Sequence edits to a minibinder against a bacterial ribosomal-protein-alanine acetyltransferase

The target, a bacterial ribosomal-protein-alanine acetyltransferase, had this sequence: MLEVLVRKMLPRDVDQIMEIESVSFGPYHWSPQAFNSEMNNKLGHYITVIDKNSQKVIGYCGFWLIFDEAHITTIAVHPDYRKNSIGELLLQNMLKVGYENNAKWFTLEVRASNTSAQNLYYKYGFKSLGLRKKYYQDNEEDALIMWTENIWDSQFKENLQVLKDNLINKQIITLMS

The 69-residue minibinder began as: MSSEALRFLRILVFLYDKFADDPEKREAVAEVVDWVFELSDKNGGKAFTEEEYDEVNEKIYDLVKEARQ

Computed backbone of the complex, before any changes:
Amino acid sequence: MLEVLVRKMLPRDVDQIMEIESVSFGPYHWSPQAFNSEMNNKLGHYITVIDKNSQKVIGYCGFWLIFDEAHITTIAVHPDYRKNSIGELLLQNMLKVGYENNAKWFTLEVRASNTSAQNLYYKYGFKSLGLRKKYYQDNEEDALIMWTENIWDSQFKENLQVLKDNLINKQIITLMS
Amino acid sequence: MSSEALRFLRILVFLYDKFADDPEKREAVAEVVDWVFELSDKNGGKAFTEEEYDEVNEKIYDLVKEARQ
């Protein structure tokens, strides 16, 4: 049973975040300075997931709230924890923060080859609405542009509630601070 | 050009498209785009310092907050 803490990203997280970031994003990885600045960004909302037993950062994410649209800027899970539904937990918590801040839509870009991430986003009500050709400079890979419907629609909320209940049943214990 | 500069440009392109019917706001976005290019050229395409990053973030925040004239 994995016990986790989900909380606002803090400056002390950055060193451990960089361990995940560098192996997760290759040439697109952020600098430590970028994470420091994003925590002070008035449009930014950043979240860290901590393994309560080891005190390790095991995931992080965030978005810019631009008007009523949440533009996901990053989401990553520690490689050793990828079979523990941390990506779902991060996405659910971004949606929670989005509701608290009156976001109506979420959007992101994802590599065309990253079918695992795409399936997660489809599960949460994202749909592919476009393509950016040769978006990723390392291999000239296309990016899918994905958007949710309005997250306040009853159908979206009902699906999200089912997904929240299912995540609890996977024996991930979330302790909020 | 760094990954951070590219991310700024992605958001700025989005804002430019969002302001399709507002030439003054489109010009304001274009000015920030020019600023990001100038900053990237000045630093040789390296990652932004924290101060440079904060400055661009503030310019983007101003576009979102005050460009609705």
């Amino acid at each position: 049973m994995l016990e986790v803490l989900v909380r606002k990203m803090l400056p002390r997280d950055v060193d451990q975040i960089m361990e995940i970031e560098s192996v997760s994003f290759g040439p697109y990885h952020w600098s430590p300075q970028a994470f420091n600045s994003e925590m002070n960004n008035k449009l930014g909302h950043y979240i860290t997931v901590i393994d309560k037993n080891s005190q390790k950062v095991i995931g992080y994410c965030g978005f810019w709230l631009i008007f009523d649209e949440a533009h996901i800027t990053t989401i990553a899970v520690h490689p050793d924890y990828r079979k523990n539904s941390i990506g779902e937990l991060l996405l659910q918590n971004m949606l929670k923060v989005g509701y608290e801040n009156n976001a109506k839509w979420f959007t992101l870009e994802v590599r065309a080859s990253n079918t695992s991430a795409q399936n997660l986003y489809y599960k949460y009500g994202f749909k592919s609405l476009g393509l950016r050709k040769k978006y990723y400079q390392d291999n000239e890979e296309d990016a899918l542009i994905m958007w949710t419907e309005n997250i306040w629609d009853s159908q979206f909320k009902e699906n999200l509630q089912v997904l929240k209940d299912n995540l609890i049943n996977k024996q991930i214990i979330t302790l909020m601070s | 050009m760094s990954s951070e500069a590219l991310r700024f440009l992605r958001i700025l392109v989005f804002l430019y498209d969002k302001f399709a019917d507002d030439p003054e706001k489109r010009e304001a976005v274009a000015e920030v785009v020019d600023w990001v290019f100038e900053l990237s050229d000045k630093n040789g395409g390296k990652a932004f310092t924290e101060e440079e990053y904060d400055e661009v973030n503030e310019k983007i925040y101003d576009l979102v907050k005050e460009a609705r004239q």

The binder met the site with its first and third helices. Helix 1 lay across the target's aromatic Tyr28, Trp30, Trp64 and His71, with binder Arg10 and Lys18 forming salt bridges to target Glu109 and Glu69, respectively. Helix 3 followed the target helix bearing Gln33, Ser37 and Glu38, then reached its loop residues Asn41, Lys42, Leu43 and Phe67. The structures and binding effects described here are plausible, but all were computed and none measured.

1. Following two edits, tryptophan in place of Glu4 and valine in place of Arg7, predicted binding was reduced. Binder Glu4 had hydrogen-bonded to both the backbone and side chain of target Ser31, while Arg7 rested against target Trp30. The mutant could not be placed reliably on the target, so its contacts offered no explanation, and neither edit was kept.

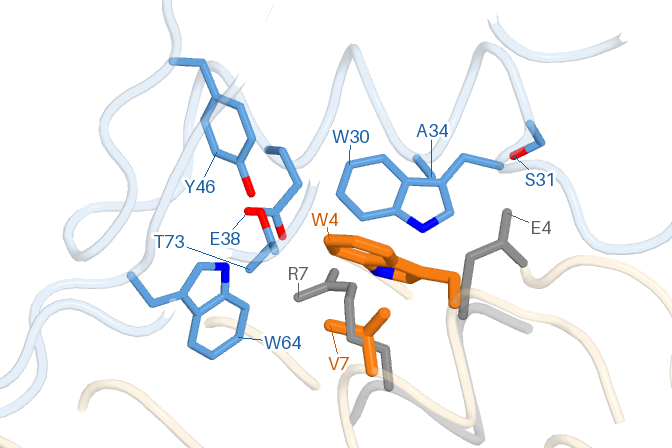
Tryptophan in place of Glu4 and valine in place of Arg7, with old side chains gray, new ones orange, and target residues including Trp30, Ser31 and Ala34 blue. Dashes in these pictures mark polar contacts in a single prediction; the discussion ignores those that don't recur across predictions.

2. Where valine stood in place of Ile60 and asparagine in place of Tyr61, modelled affinity fell sharply. Ile60 had leaned on target Trp64, and Tyr61 on target Lys42 and Leu43. Shrinking both side chains may have uncovered nonpolar surface, but the mutant's position was too uncertain to tell. The starting design was retained.

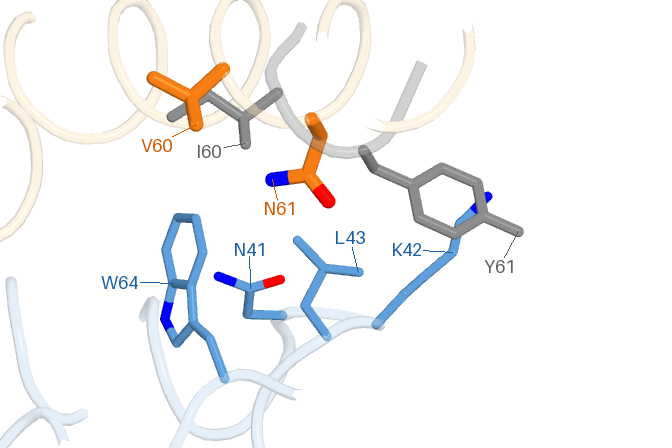
Valine in place of Ile60 and asparagine in place of Tyr61, near target Lys42, Leu43 and Trp64.

3. Per the model, alanine in place of Ser3 probably did not alter affinity. Alanine still touched target Tyr28 but gave up serine's hydrogen bond to the backbone of target His29, while binder Leu15 gained contact with target Phe67. That hydrogen bond seemed to contribute little, and the edit was not adopted.

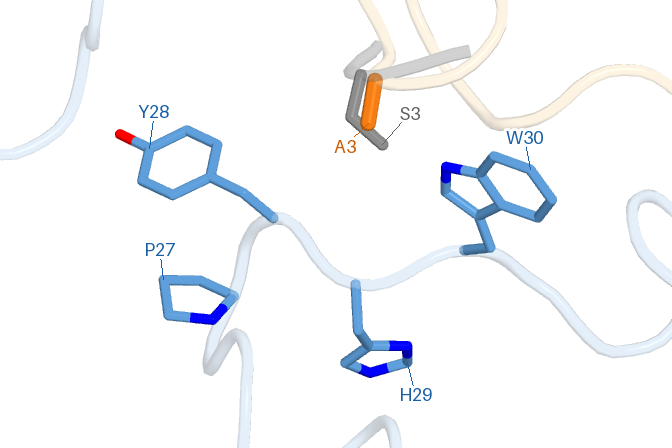
Alanine in place of Ser3, beside target Tyr28 and His29.

4. With valine in place of Leu6, predicted binding was essentially unaltered. Both side chains only grazed target Gln137, so a shorter one presumably had little to lose. Binder Leu15 again met target Phe67 without evident benefit, and leucine stayed at position 6.

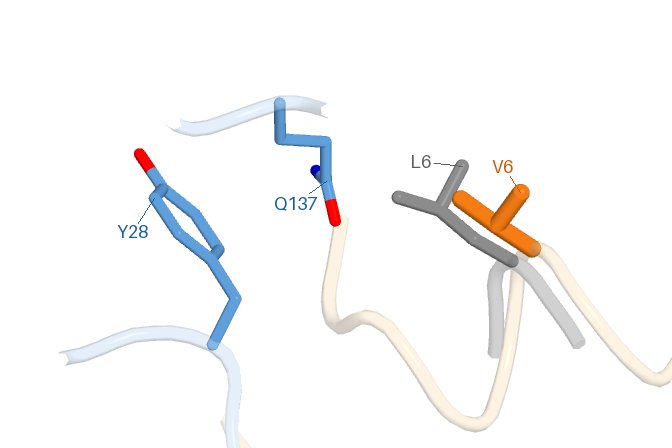
Valine in place of Leu6, with target Tyr28 and Gln137.

5. Where tyrosine was put in place of Phe14, computed affinity climbed. Phenylalanine had lain against target His71. Tyrosine kept that contact, reached target Trp147 and Glu69, and hydrogen-bonded to the latter; binder Asn57 also gained a bond to target Asn41. A ring tipped with a hydroxyl appeared well suited to an aromatic patch bordered by a carboxylate. This mutant became the best design so far.

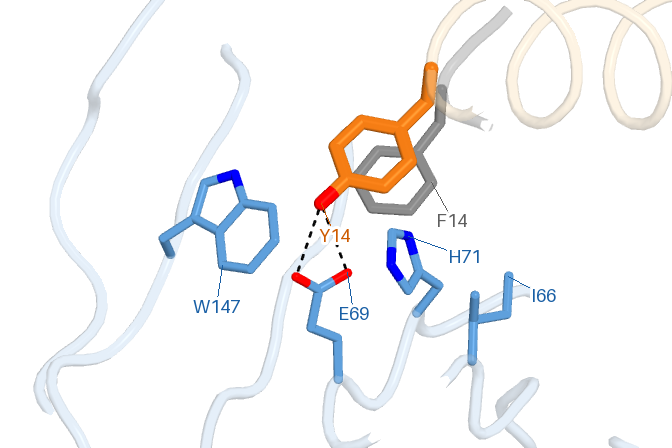
Tyrosine in place of Phe14, among target Glu69, His71 and Trp147.

6. According to the model, glutamine in place of Tyr14 probably lowered affinity a great deal. Glutamine hydrogen-bonded to target His71 and Glu109, but lost the bond to target Glu69 and all of the ring's packing. New polar contacts apparently could not substitute for an aromatic face here, so Tyr14 remained.

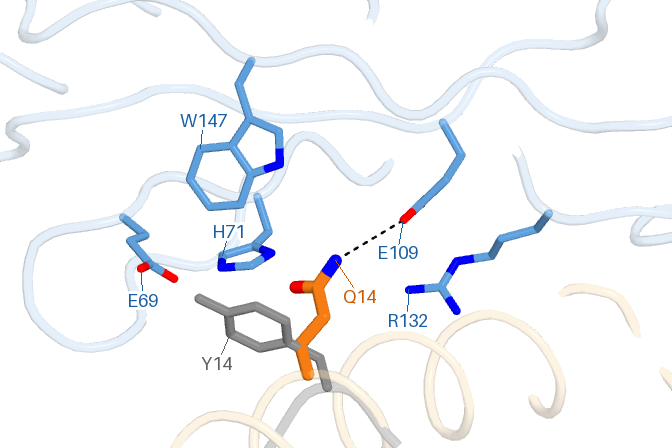
Glutamine in place of Tyr14, with target Glu69, His71, Glu109 and Trp147.

7. Following the introduction of methionine in place of Arg7 and asparagine in place of Glu50, predicted binding was weakened. Methionine kept target Trp30 and added target Trp64 and Thr73. Asparagine stayed against target Gln33 but lost a backbone hydrogen bond to target Ser37. Binder Arg10 also left target Tyr135, and binder Asn57 lost its bond to target Asn41. These losses may have outweighed the added packing, though neither edit could be blamed alone. Both were dropped.

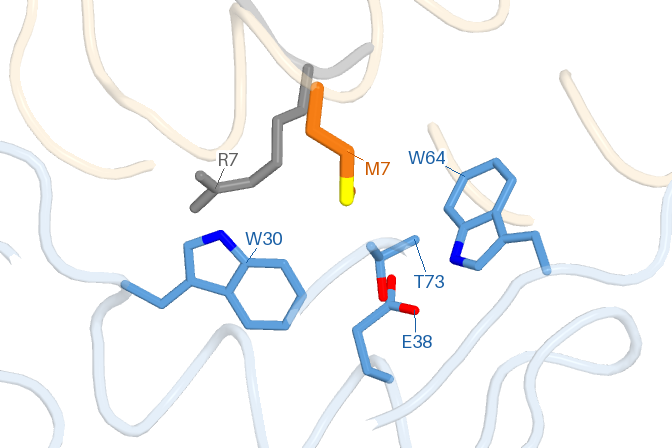
Methionine in place of Arg7, near target Trp30, Trp64 and Thr73.

8. Where leucine went in place of Arg7 and glutamine in place of Asp54, expected affinity was preserved. Leucine lay against target Trp30 and Thr73, whereas glutamine lost aspartate's hydrogen bond to target Ser37. Several other contacts shifted too. The edits might each have been neutral or might have cancelled, and neither was carried forward.

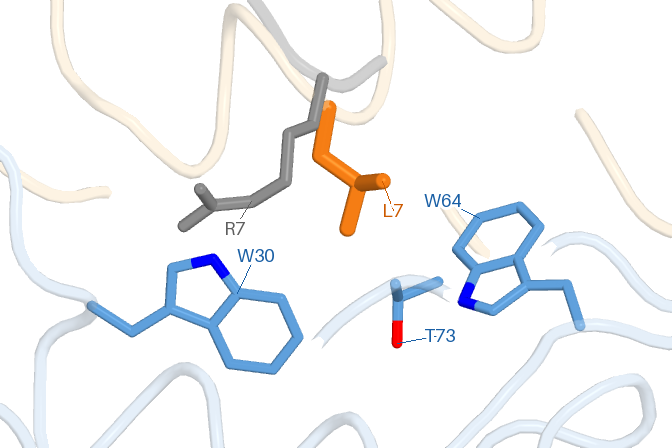
Leucine in place of Arg7, beside target Trp30, Trp64 and Thr73.

9. The model indicated that tyrosine in place of Asn57, with histidine in place of Tyr61, probably cut affinity severely. Tyr57 kept a hydrogen bond to target Asn41 and reached target Leu43 and Trp64, but lost the bond to target Glu38. His61 still met target Lys42 and Leu43, with a smaller, more polar ring. Either change could have been costly, and the pair was discarded.

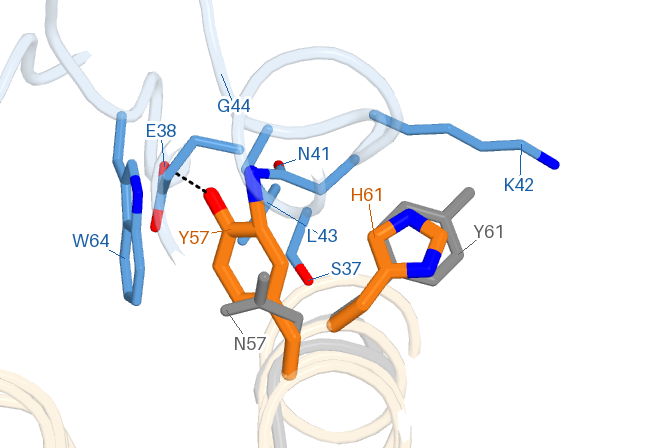
Tyrosine in place of Asn57 and histidine in place of Tyr61, around target Glu38, Asn41, Lys42, Leu43 and Trp64.

10. With glutamine in place of Tyr61 as the only edit, predicted binding was greatly reduced. Glutamine still touched target Lys42 and Leu43 and even hydrogen-bonded to target Asn41. Across the interface, however, binder Ile11 lost packing with target His71, and binder Tyr14 with target Glu69 and Trp147. Every mutant lacking Tyr61 had fared much worse, suggesting that its broad ring helped seat the whole binder. Tyrosine was kept.

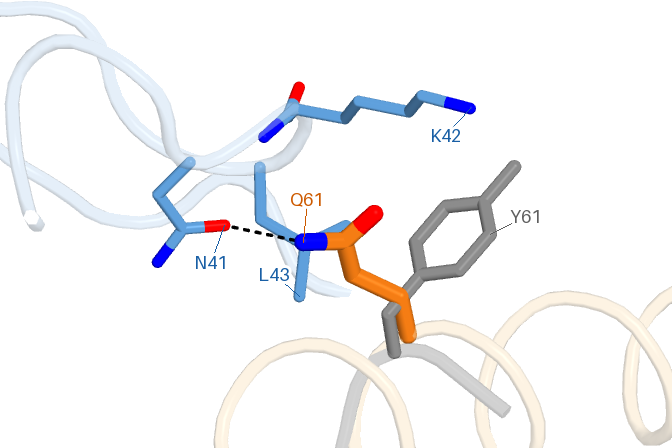
Glutamine in place of Tyr61, next to target Asn41, Lys42 and Leu43.

11. Where glutamate stood in place of Asp54, modelled affinity declined. The charge was the same, but the longer side chain merely brushed target Ser37 instead of hydrogen-bonding to it, and binder Tyr14 lost packing against target Glu69. Aspartate's shorter reach probably fitted better; if so, leucine may have offset a similar cost in mutant 8. Asp54 stayed.

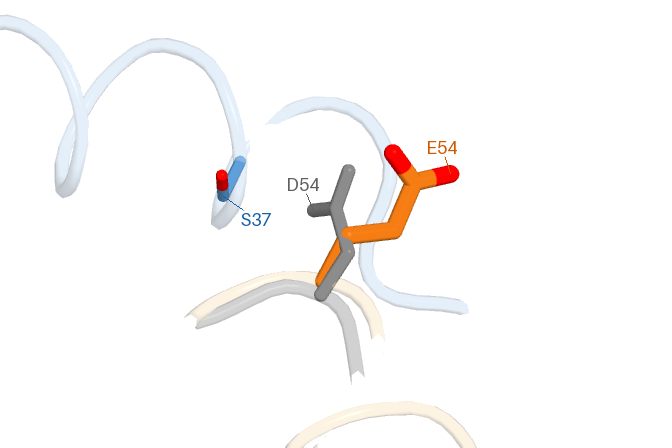
Glutamate in place of Asp54, beside target Ser37.

12. Per the model, arginine in place of Ile11 probably boosted affinity. Isoleucine had nestled against target Trp64, Ile66 and His71. Arginine kept only the Trp64 contact but formed a salt bridge with target Glu109, and binder Arg10 gained a hydrogen bond to the backbone of target Tyr135. Arginine's aliphatic stem likely preserved enough packing while delivering a positive charge to the nearby acid. This mutant, still carrying Tyr14, became the best design so far.

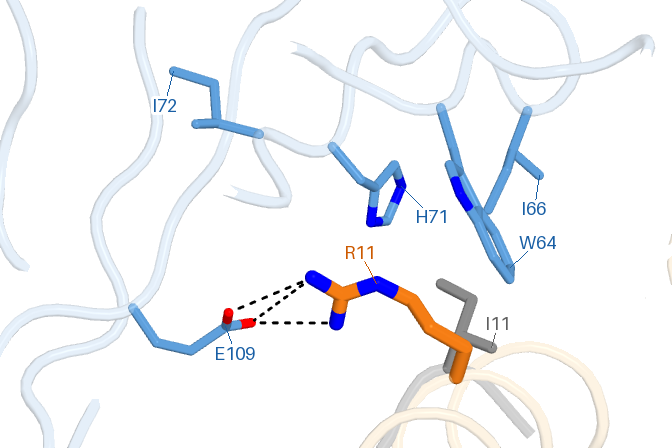
Arginine in place of Ile11, among target Trp64, Ile66, His71 and Glu109.

13. With methionine in place of Ser2, predicted binding was diminished. This loop position scarcely reached target Gln137 with either side chain, so local contacts did not explain the result. Farther away, binder Glu4 lost a hydrogen bond to target Ser31, and binder Tyr53 shifted its packing from target Glu38 to Gln33. The edit was set aside.

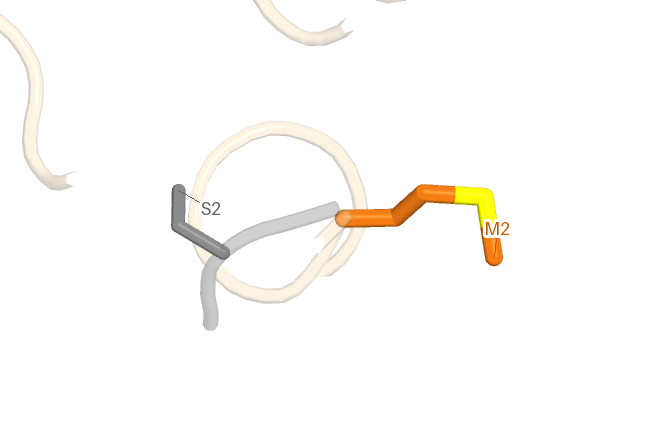
Methionine in place of Ser2, with no target residue near enough to be drawn.

14. Where leucine was put in place of Glu50, computed affinity held about steady. Leucine kept glutamate's contacts with target Gln33 and Asn36 and added target Ser37. The negative charge therefore seemed dispensable, but a hydrophobic side chain brought no clear advantage, and Glu50 remained.

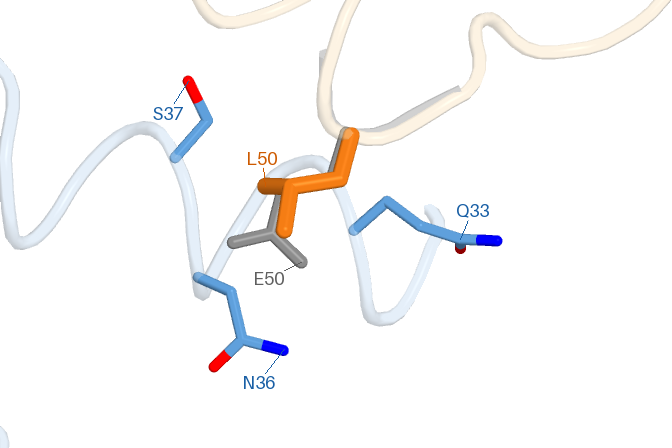
Leucine in place of Glu50, alongside target Gln33, Asn36 and Ser37.

15. In the model, leucine in place of Asn57, with isoleucine in place of Val64, probably raised affinity. Leu57 traded hydrogen bonds to target Ser37, Glu38 and Asn41 for packing against target Ser37, Asn41 and Trp64. Binder Ile64 met target Leu43 and Phe67, as valine had. Binder Arg11 and Tyr53 gained hydrogen bonds to target His71 and Glu38, respectively. Greater nonpolar burial was a plausible cause, although neither edit was tested alone. Both entered the best design so far.

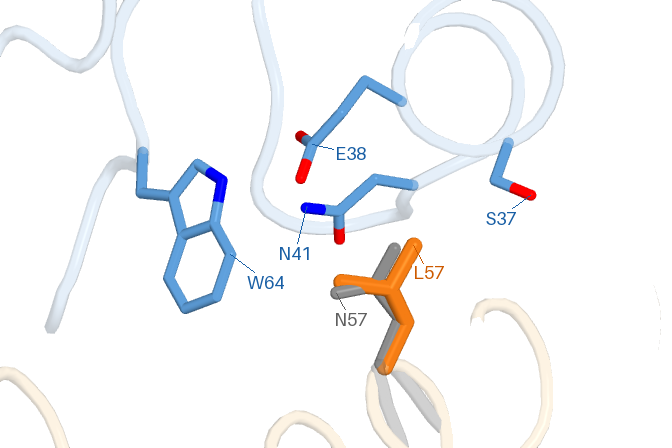
Leucine in place of Asn57, with target Ser37, Glu38, Asn41 and Trp64.

16. Following the paired edits of arginine in place of Lys18 and glutamine in place of Glu50, predicted binding was much the same. Arginine reproduced lysine's contact with target Phe67 and its salt bridge to target Glu69. Glutamine stayed against target Gln33, though without the backbone hydrogen bond to target Ser37. These conservative edits seemed to preserve what mattered, and neither was taken up.

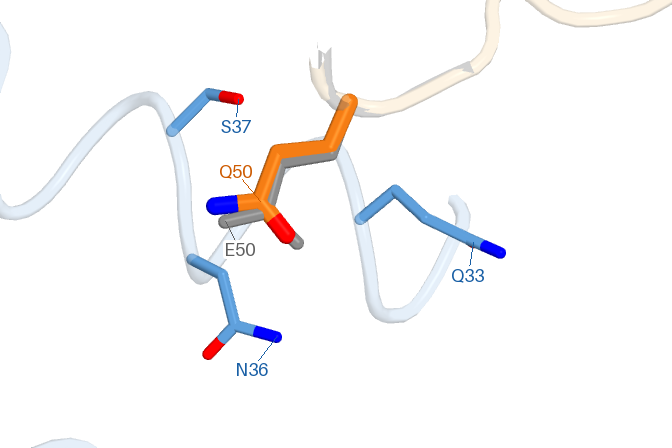
Glutamine in place of Glu50, near target Gln33, Asn36 and Ser37.

The best design overall was mutant 15, which carried Arg11, Tyr14, Leu57 and Ile64. It was predicted to bind far better than the starting design, with a confidently modelled interface.

Its sequence was: MSSEALRFLRRLVYLYDKFADDPEKREAVAEVVDWVFELSDKNGGKAFTEEEYDEVLEKIYDLIKEARQ

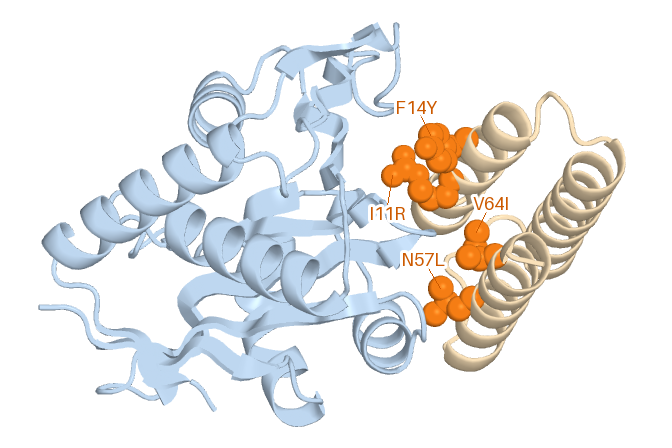
The final complex, with the target pale blue, the binder pale orange and the side chains that differ from the start as orange spheres.

For this target, the predictions favored a first helix that combined packing with polar groups aimed at acids. That meant arginine at binder position 11, spanning target Trp64 and Glu109; tyrosine at 14, covering target His71 and Trp147 while bonding to Glu69; and a positive side chain at 18 to pair with that same Glu69. On the third helix they favored tyrosine at 61 over target Lys42 and Leu43, a short aspartate at 54 for target Ser37, and, as a pair, leucine at 57 and isoleucine at 64 against target Trp64, Leu43 and Phe67.

Binder positions 3, 6 and 50 tolerated the single edits tried but offered no predicted gain. The predictions argued against lengthening Asp54 to glutamate or putting methionine at position 2, and most strongly against exchanging Tyr14 or Tyr61 for a smaller polar side chain, even one that made new hydrogen bonds.